The target was a toxin from Alphaproteobacteria, possibly a single domain of it.

Target sequence: MPASNLTAYRLTPAAQCDLEDIWLYTAQTWSMAQADRYTDIIEDTFDRLLFMPEMARERPEFDPPVRIHPSSRHLIIYRVEQDQLIILRVLGAGQDWQTILRAADQ

Starting binder: MTSEEKREIIRIHFYNVRKQIKKMRKTKSVEEQLKFLELSRKALKKFLGNVSEEEEKMIDKHADAYKQLILESNQ

Predicted starting complex, target first:
């Protein structure tokens, strides 16, 4: 697969909230060390997506279309816009993410 | 500003505070990291203005978790 020209990714405010929620929940449930490791894994996945953003197909059922890629127990919702990788959300794979994404139509 | 909007701002703030603390971990002392955390907590409260008891507890909960993170990462 061709490597992208993208050099950086950006998180929306909602994605930042998602990651903070994940960190705090994990820290309270297990440990702060585990919360750091878990969110680091998700952020490492952001770097892989930056390298190869077309790894996941565009989903036209959402407007505008998004791409969805799994990381551990979460789904990374993202898109490429104006030569930037934009992380829109990080949602639990067991959440009703389809309803969440349709309600938040961008 | 609604209560929901304040809670969102709190989460965004602490996401960014945590990222900064992780950068500071390698080059700054524990005391410098704790000072940054306290200044960031004060700045957040000043930005938000009036906060409910629940919003204040939320701020304190995040700040306390990060204080523990700073202290643990230096042991």
């Amino acid at each position: 697969m061709p490597a992208s020209n993208l050099t950086a990714y950006r998180l929306t405010p909602a994605a930042q909230c998602d990651l903070e929620d994940i960190w705090l929940y994990t820290a309270q449930t297990w440990s702060m060390a585990q919360a750091d490791r878990y969110t680091d894994i998700i952020e490492d996945t952001f770097d892989r997506l930056l390298f190869m953003p077309e790894m996941a197909r565009e989903r036209p059922e959402f407007d505008p279309p998004v791409r969805i890629h799994p990381s551990s127990r979460h789904l990374i919702i993202y898109r490429v816009e104006q030569d930037q990788l934009i992380i829109l959300r990080v949602l639990g794979a067991g959440q009703d993410w389809q309803t969440i994404l349709r309600a938040a139509d961008q | 500003m609604t209560s929901e909007e304040k809670r969102e701002i709190i989460r965004i703030h602490f996401y960014n505070v945590r990222k900064q603390i992780k950068k500071m971990r390698k080059t700054k002392s524990v005391e410098e990291q704790l000072k940054f955390l306290e200044l960031s907590r004060k700045a957040l409260k000043k930005f938000l203005g009036n906060v409910s008891e629940e919003e204040e507890k939320m701020i304190d909960k995040h700040a306390d978790a990060y204080k523990q993170l700073i202290l643990e990462s230096n042991q």

Every structure and effect described here was predicted computationally rather than measured.

With Arg11His, Tyr15Phe, Arg18Lys and Lys61Glu introduced, the parent sequence remained the better predicted binder. His11 replaced a salt bridge to target Asp21 with hydrogen bonds, Lys18 paired with target Asp36 instead of Glu20, and Phe15 left target Leu11 and Gln16 for Glu20 and Trp23. Glu61 made no steady contact. Weaker pairing with target Glu20 and Asp21 may have contributed.

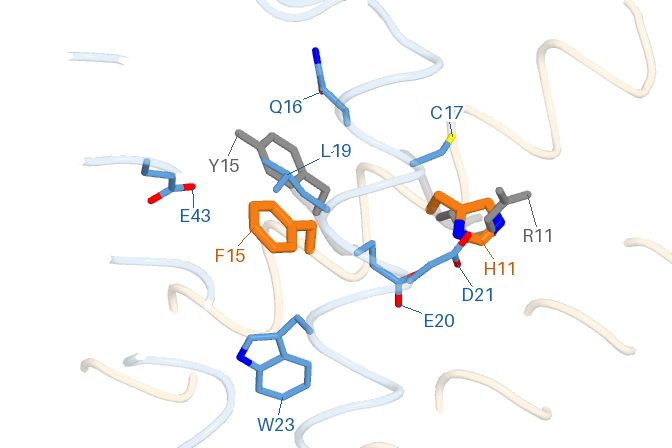
Tyr15Phe and Arg11His near target Gln16, Glu20 and Asp21, with old side chains gray, new ones orange and target residues blue. Throughout, dashed lines are the polar contacts of just the one model drawn; a bond that most other predictions lack is treated as absent in the text.

Of the parent sequence and the Arg11Thr/His62Arg variant, the better predicted binder was the variant. Thr11, on helix 1, gave up the salt bridge to target Asp21 and lay against Cys17 and Glu20. Arg62, on helix 3, took over that bridge, perhaps compensating. Both mutations were carried forward.

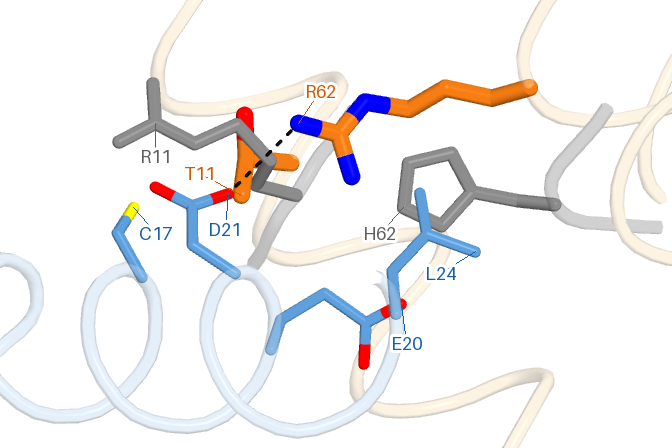
Arg11Thr and His62Arg beside target Cys17, Glu20 and Asp21.

Introduced into helix 1, Arg18Lys and Lys22Arg left predicted affinity about the same. Lys18 still touched target Trp23 but lost the salt bridge to Glu20, while Arg22 bridged target Asp36 as well as Asp40. These changes may have offset each other, and neither was kept.

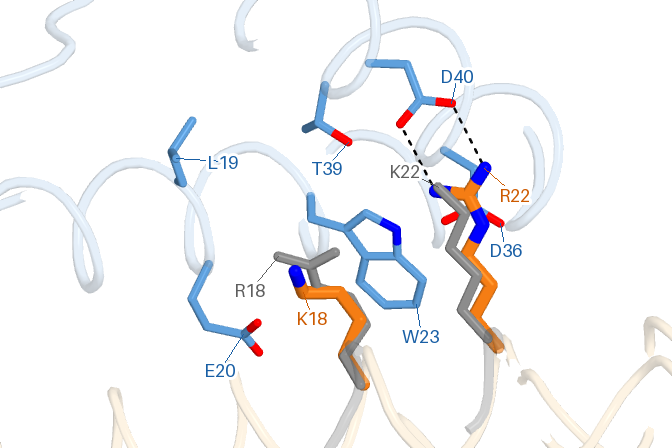
Arg18Lys and Lys22Arg with target Glu20, Trp23, Asp36 and Asp40.

Variant Lys19Gln/Ala65Leu, modelled against the target, showed a gain in affinity. Ala65 had only grazed the target, whereas leucine reached its Trp23 and Met32, a plausible hydrophobic gain. Gln19 held target Glu43 by a hydrogen bond, and the salt bridge passed to binder Lys22. Both mutations entered the parent sequence.

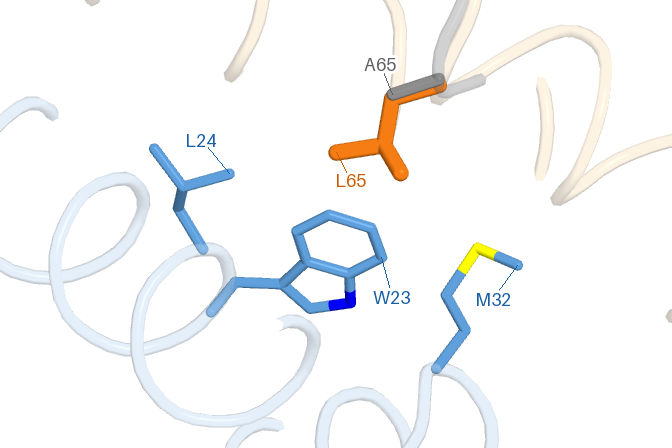
Ala65Leu near target Trp23, Leu24 and Met32, with the old binder laid onto the new pose.

Adding Thr11Arg, Tyr15Phe, Asn16Tyr and Lys22Arg left the parent sequence a far better predicted binder. Arg11 and Phe15 both lost contact with target Glu20, and Arg22 exchanged target Glu43 for Asp36. A hydrogen bond from Tyr16 to target Gln16 apparently could not compensate, and binder Leu65 also slipped off target Trp23.

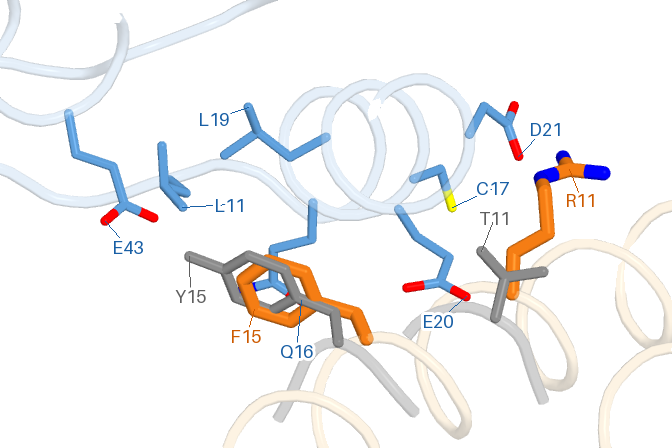
Tyr15Phe and Thr11Arg with target Gln16, Cys17, Leu19 and Glu20.

Between the parent sequence and the Ile12Val/Glu56Leu/Asp60Asn/Leu69Gln variant, the prediction favored neither. Val12 kept target Pro13 but lost Cys17, while Gln69 traded target Trp23 for a hydrogen bond to Asp36. Binder positions 56 and 60 made no lasting contact before or after. The variant was set aside.

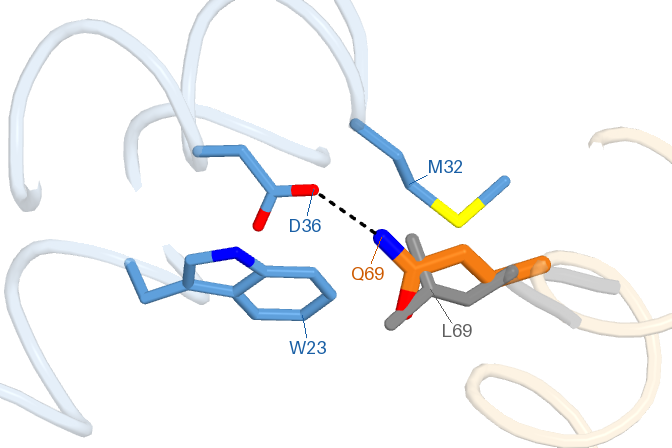
Leu69Gln beside target Trp23, Met32 and Asp36.

Together, Ile12Val, Asn16Gln, Leu69Phe and Asn74Ser roughly conserved predicted affinity and were not retained. Val12 touched target Pro13 and Gln16, the latter also hydrogen-bonding to the binder's new glutamine. Phe69 added target Asp36 to the leucine's contacts, and Ser74 stayed clear of the interface. Meanwhile, binder Tyr15 lost target Glu20, possibly cancelling any benefit.

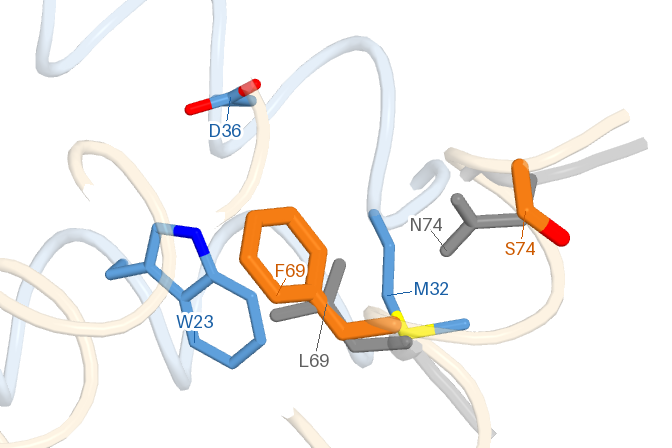
Leu69Phe and Asn74Ser, with target Trp23, Met32 and Asp36.

Variant Ile12Thr/Leu69Gln showed essentially no change in computed affinity. Thr12 retained only target Pro13, and Gln69 again swapped target Trp23 for Asp36 while staying against Met32. Both binder positions therefore seemed to tolerate polar side chains, although the parent sequence stood.

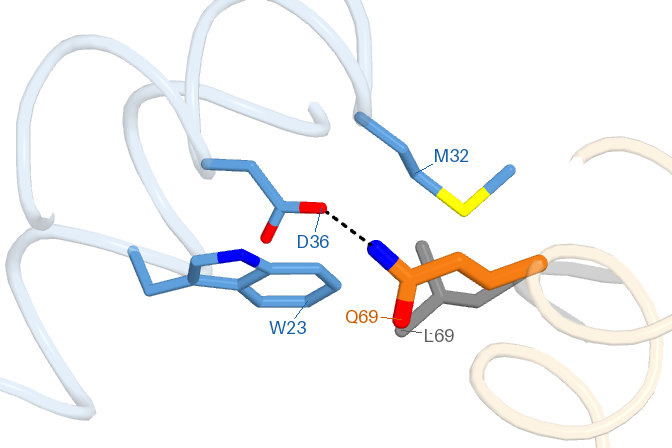
Leu69Gln among target Trp23, Met32 and Asp36.

With Tyr15Trp, Arg18Val, Arg62Glu and Leu69Ile in place, the variant fell far behind the parent sequence in predicted binding. It could not be placed reliably, so its contacts were unknown. Both arginines had formed salt bridges with target Glu20, and removing them while adding a carboxylate probably suited this acidic surface poorly.

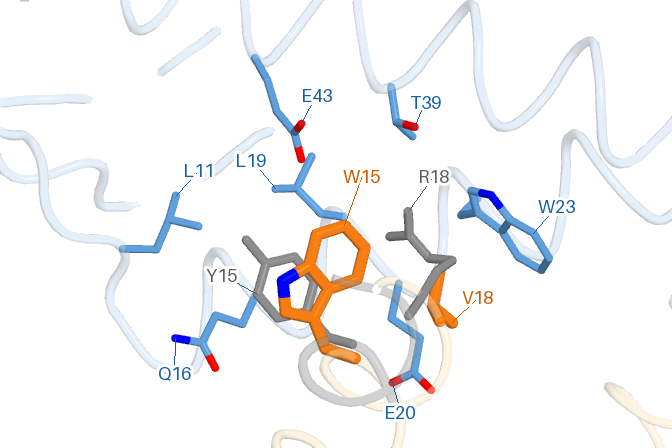
Tyr15Trp and Arg18Val with target Leu19, Glu20 and Trp23.

Of the parent sequence and the Ile12Thr/Lys61Leu/Arg62His/Leu69Gln variant, the stronger predicted binder was the variant. Leu61 settled against target Leu24, where lysine had made no steady contact, and His62 replaced the salt bridge to target Glu20 with a hydrogen bond and packing. Binder Arg7 also gained a bridge to target Asp21. Thr12 and Gln69 repeated their earlier contacts and had been neutral as a pair, which suggested that the gain involved position 61, 62 or both. All four mutations were carried forward.

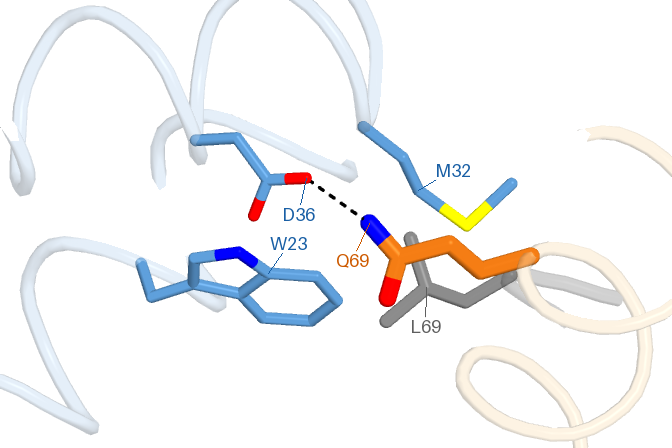
Leu69Gln shown with target Trp23, Met32 and Asp36.

Introduced into the binder, Arg7Lys, Tyr15Lys, Arg18Ser and Glu72Trp severely compromised predicted affinity. No dependable pose emerged. In the parent sequence, Tyr15 had covered target Leu11, Gln16, Leu19 and Glu20, and the arginines had paired with target Asp21 and Glu20. Losing the aromatic ring and Arg18 offered a plausible explanation.

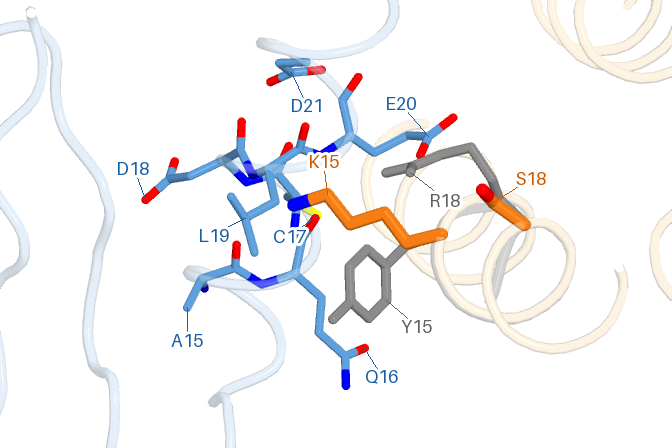
Tyr15Lys and Arg18Ser near target Gln16, Leu19 and Glu20, with the variant laid onto the earlier pose.

Variant His62Met/Leu65Phe showed a large loss in modelled affinity. Met62 lay against target Leu24 and lacked the hydrogen bond to Glu20, while Phe65 spread across target Trp23, Leu24, Ala27, Gln28 and Met32. Broader contact was evidently not enough: the missing polar bond, crowding by the ring or both could have been responsible.

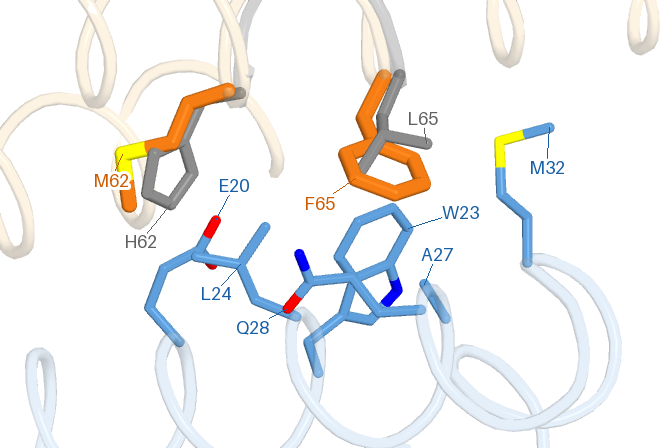
Leu65Phe and His62Met with target Glu20, Trp23, Leu24 and Met32.

Making Arg7Tyr and Arg18Tyr left the parent sequence much the better predicted binder. The variant's placement was uncertain, but neutral tyrosines could not have reproduced the salt bridges to target Asp21 and Glu20, which probably helped anchor helix 1.

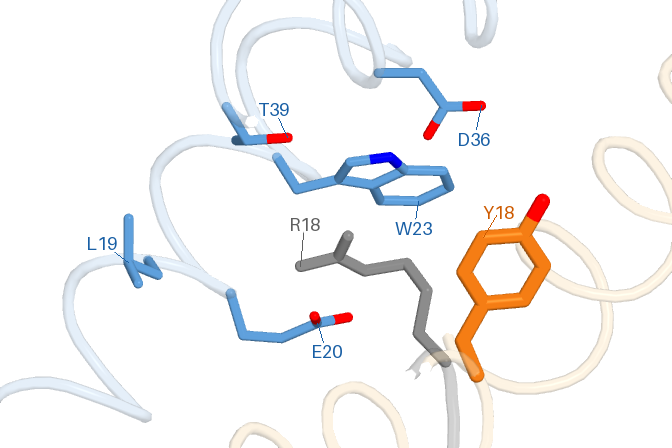
Arg18Tyr near target Glu20 and Trp23, with the variant superimposed on the earlier pose.

Neither the parent sequence nor the Phe14Leu/Lys22Arg variant was clearly the better predicted binder. Leu14 rested on target Glu20, which phenylalanine had only brushed. Arg22 lost target Glu43 but touched Asp36 and kept the bridge to Asp40, so conserving the charge seemed sufficient here. The mutations were not adopted.

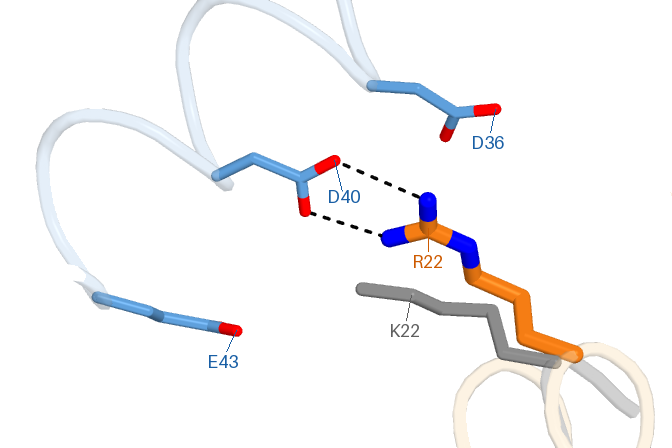
Lys22Arg beside target Asp36, Asp40 and Glu43.

In combination, Arg18Ala, Gln19Tyr, His62Phe and Glu72Asp sharply reduced expected affinity. The complex was too uncertain to interpret. Binder Gln19 and Glu72 had been marginal to the interface, whereas Arg18 and His62 had both made polar contacts with target Glu20 that their replacements could not supply, the likelier cause.

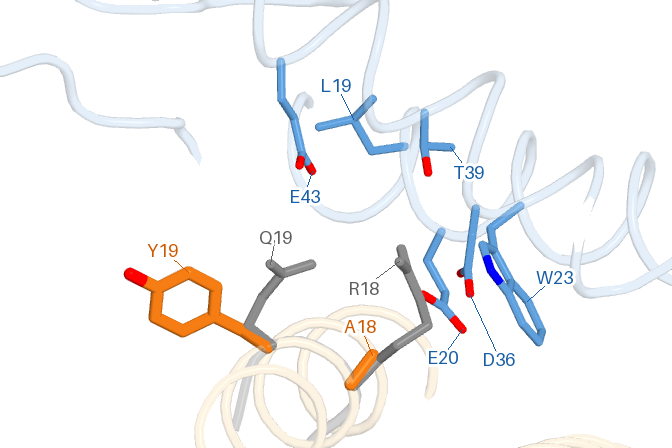
Arg18Ala and Gln19Tyr near target Glu20, Trp23 and Glu43, with the variant laid onto the earlier pose.

Variant Phe14Arg/Lys22Tyr suffered a large loss in predicted affinity. Arg14 lay against target Glu20 without forming a salt bridge. Tyr22 hydrogen-bonded to target Trp23 and Asp36 but gave up the bridges to Asp40 and Glu43, probably a poor exchange at an acidic patch. Binder Leu61 also lost target Leu24.

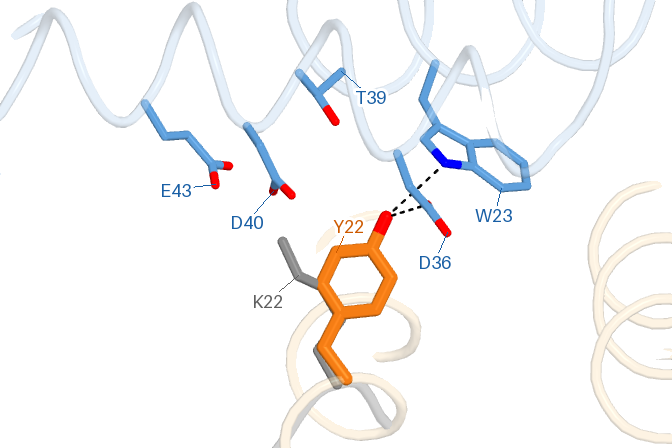
Lys22Tyr with target Trp23, Asp36, Asp40 and Glu43.

With Phe14Tyr, Tyr15Leu, Lys22Met and Glu72Asn introduced, the parent sequence remained far ahead in predicted binding. No trustworthy pose was obtained. Binder positions 14 and 72 had scarcely met the target, so suspicion fell on losing the broad packing of Tyr15 and the charge of Lys22.

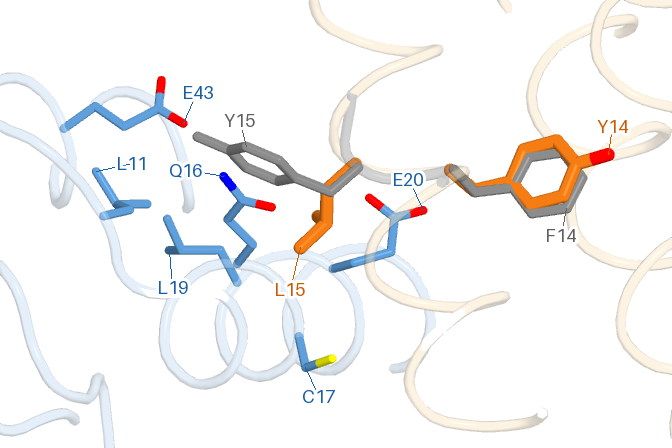
Tyr15Leu and Phe14Tyr near target Leu11, Gln16, Leu19 and Glu20, with the variant superimposed on the earlier pose.

The best design carried Arg11Thr, Ile12Thr, Lys19Gln, Lys61Leu, Ala65Leu and Leu69Gln, with His62 restored. Its interface was modelled with confidence, and it was predicted to bind far better than the starting binder.

Final sequence: MTSEEKREIITTHFYNVRQQIKKMRKTKSVEEQLKFLELSRKALKKFLGNVSEEEEKMIDLHADLYKQQILESNQ

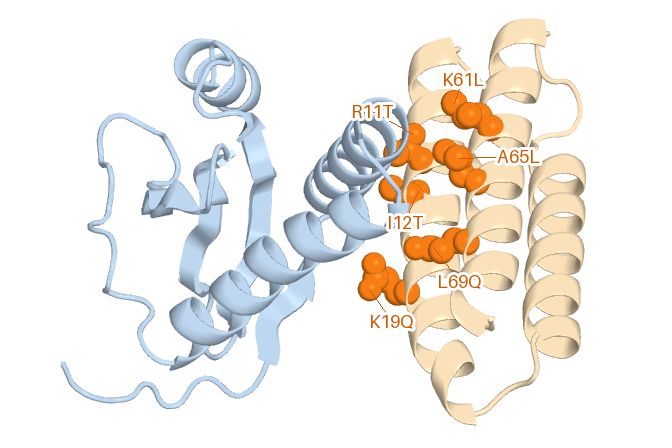
The final complex, with the target pale blue, the binder pale orange and side chains that differ from the start as orange spheres.

The predictions favored a binder that met the target's acidic residues with positive charges on helix 1: Arg7 for Asp21, Arg18 for Glu20, and lysine or arginine at 22 for Asp40. They also favored Tyr15 lying across target Leu11, Gln16 and Leu19. On helix 3, the preferred arrangement had His62 and Tyr66 hydrogen-bonding to target Glu20, with leucines at 61 and 65 covering target Leu24, Trp23 and Met32. Binder positions 12 and 69 accepted either polar or hydrophobic side chains.

Variants that replaced Tyr15, removed the charge at 18 or 22, or put an acidic or nonpolar residue at 62 were all disfavored. Those appeared to be the changes to avoid, although each was tested only alongside other mutations.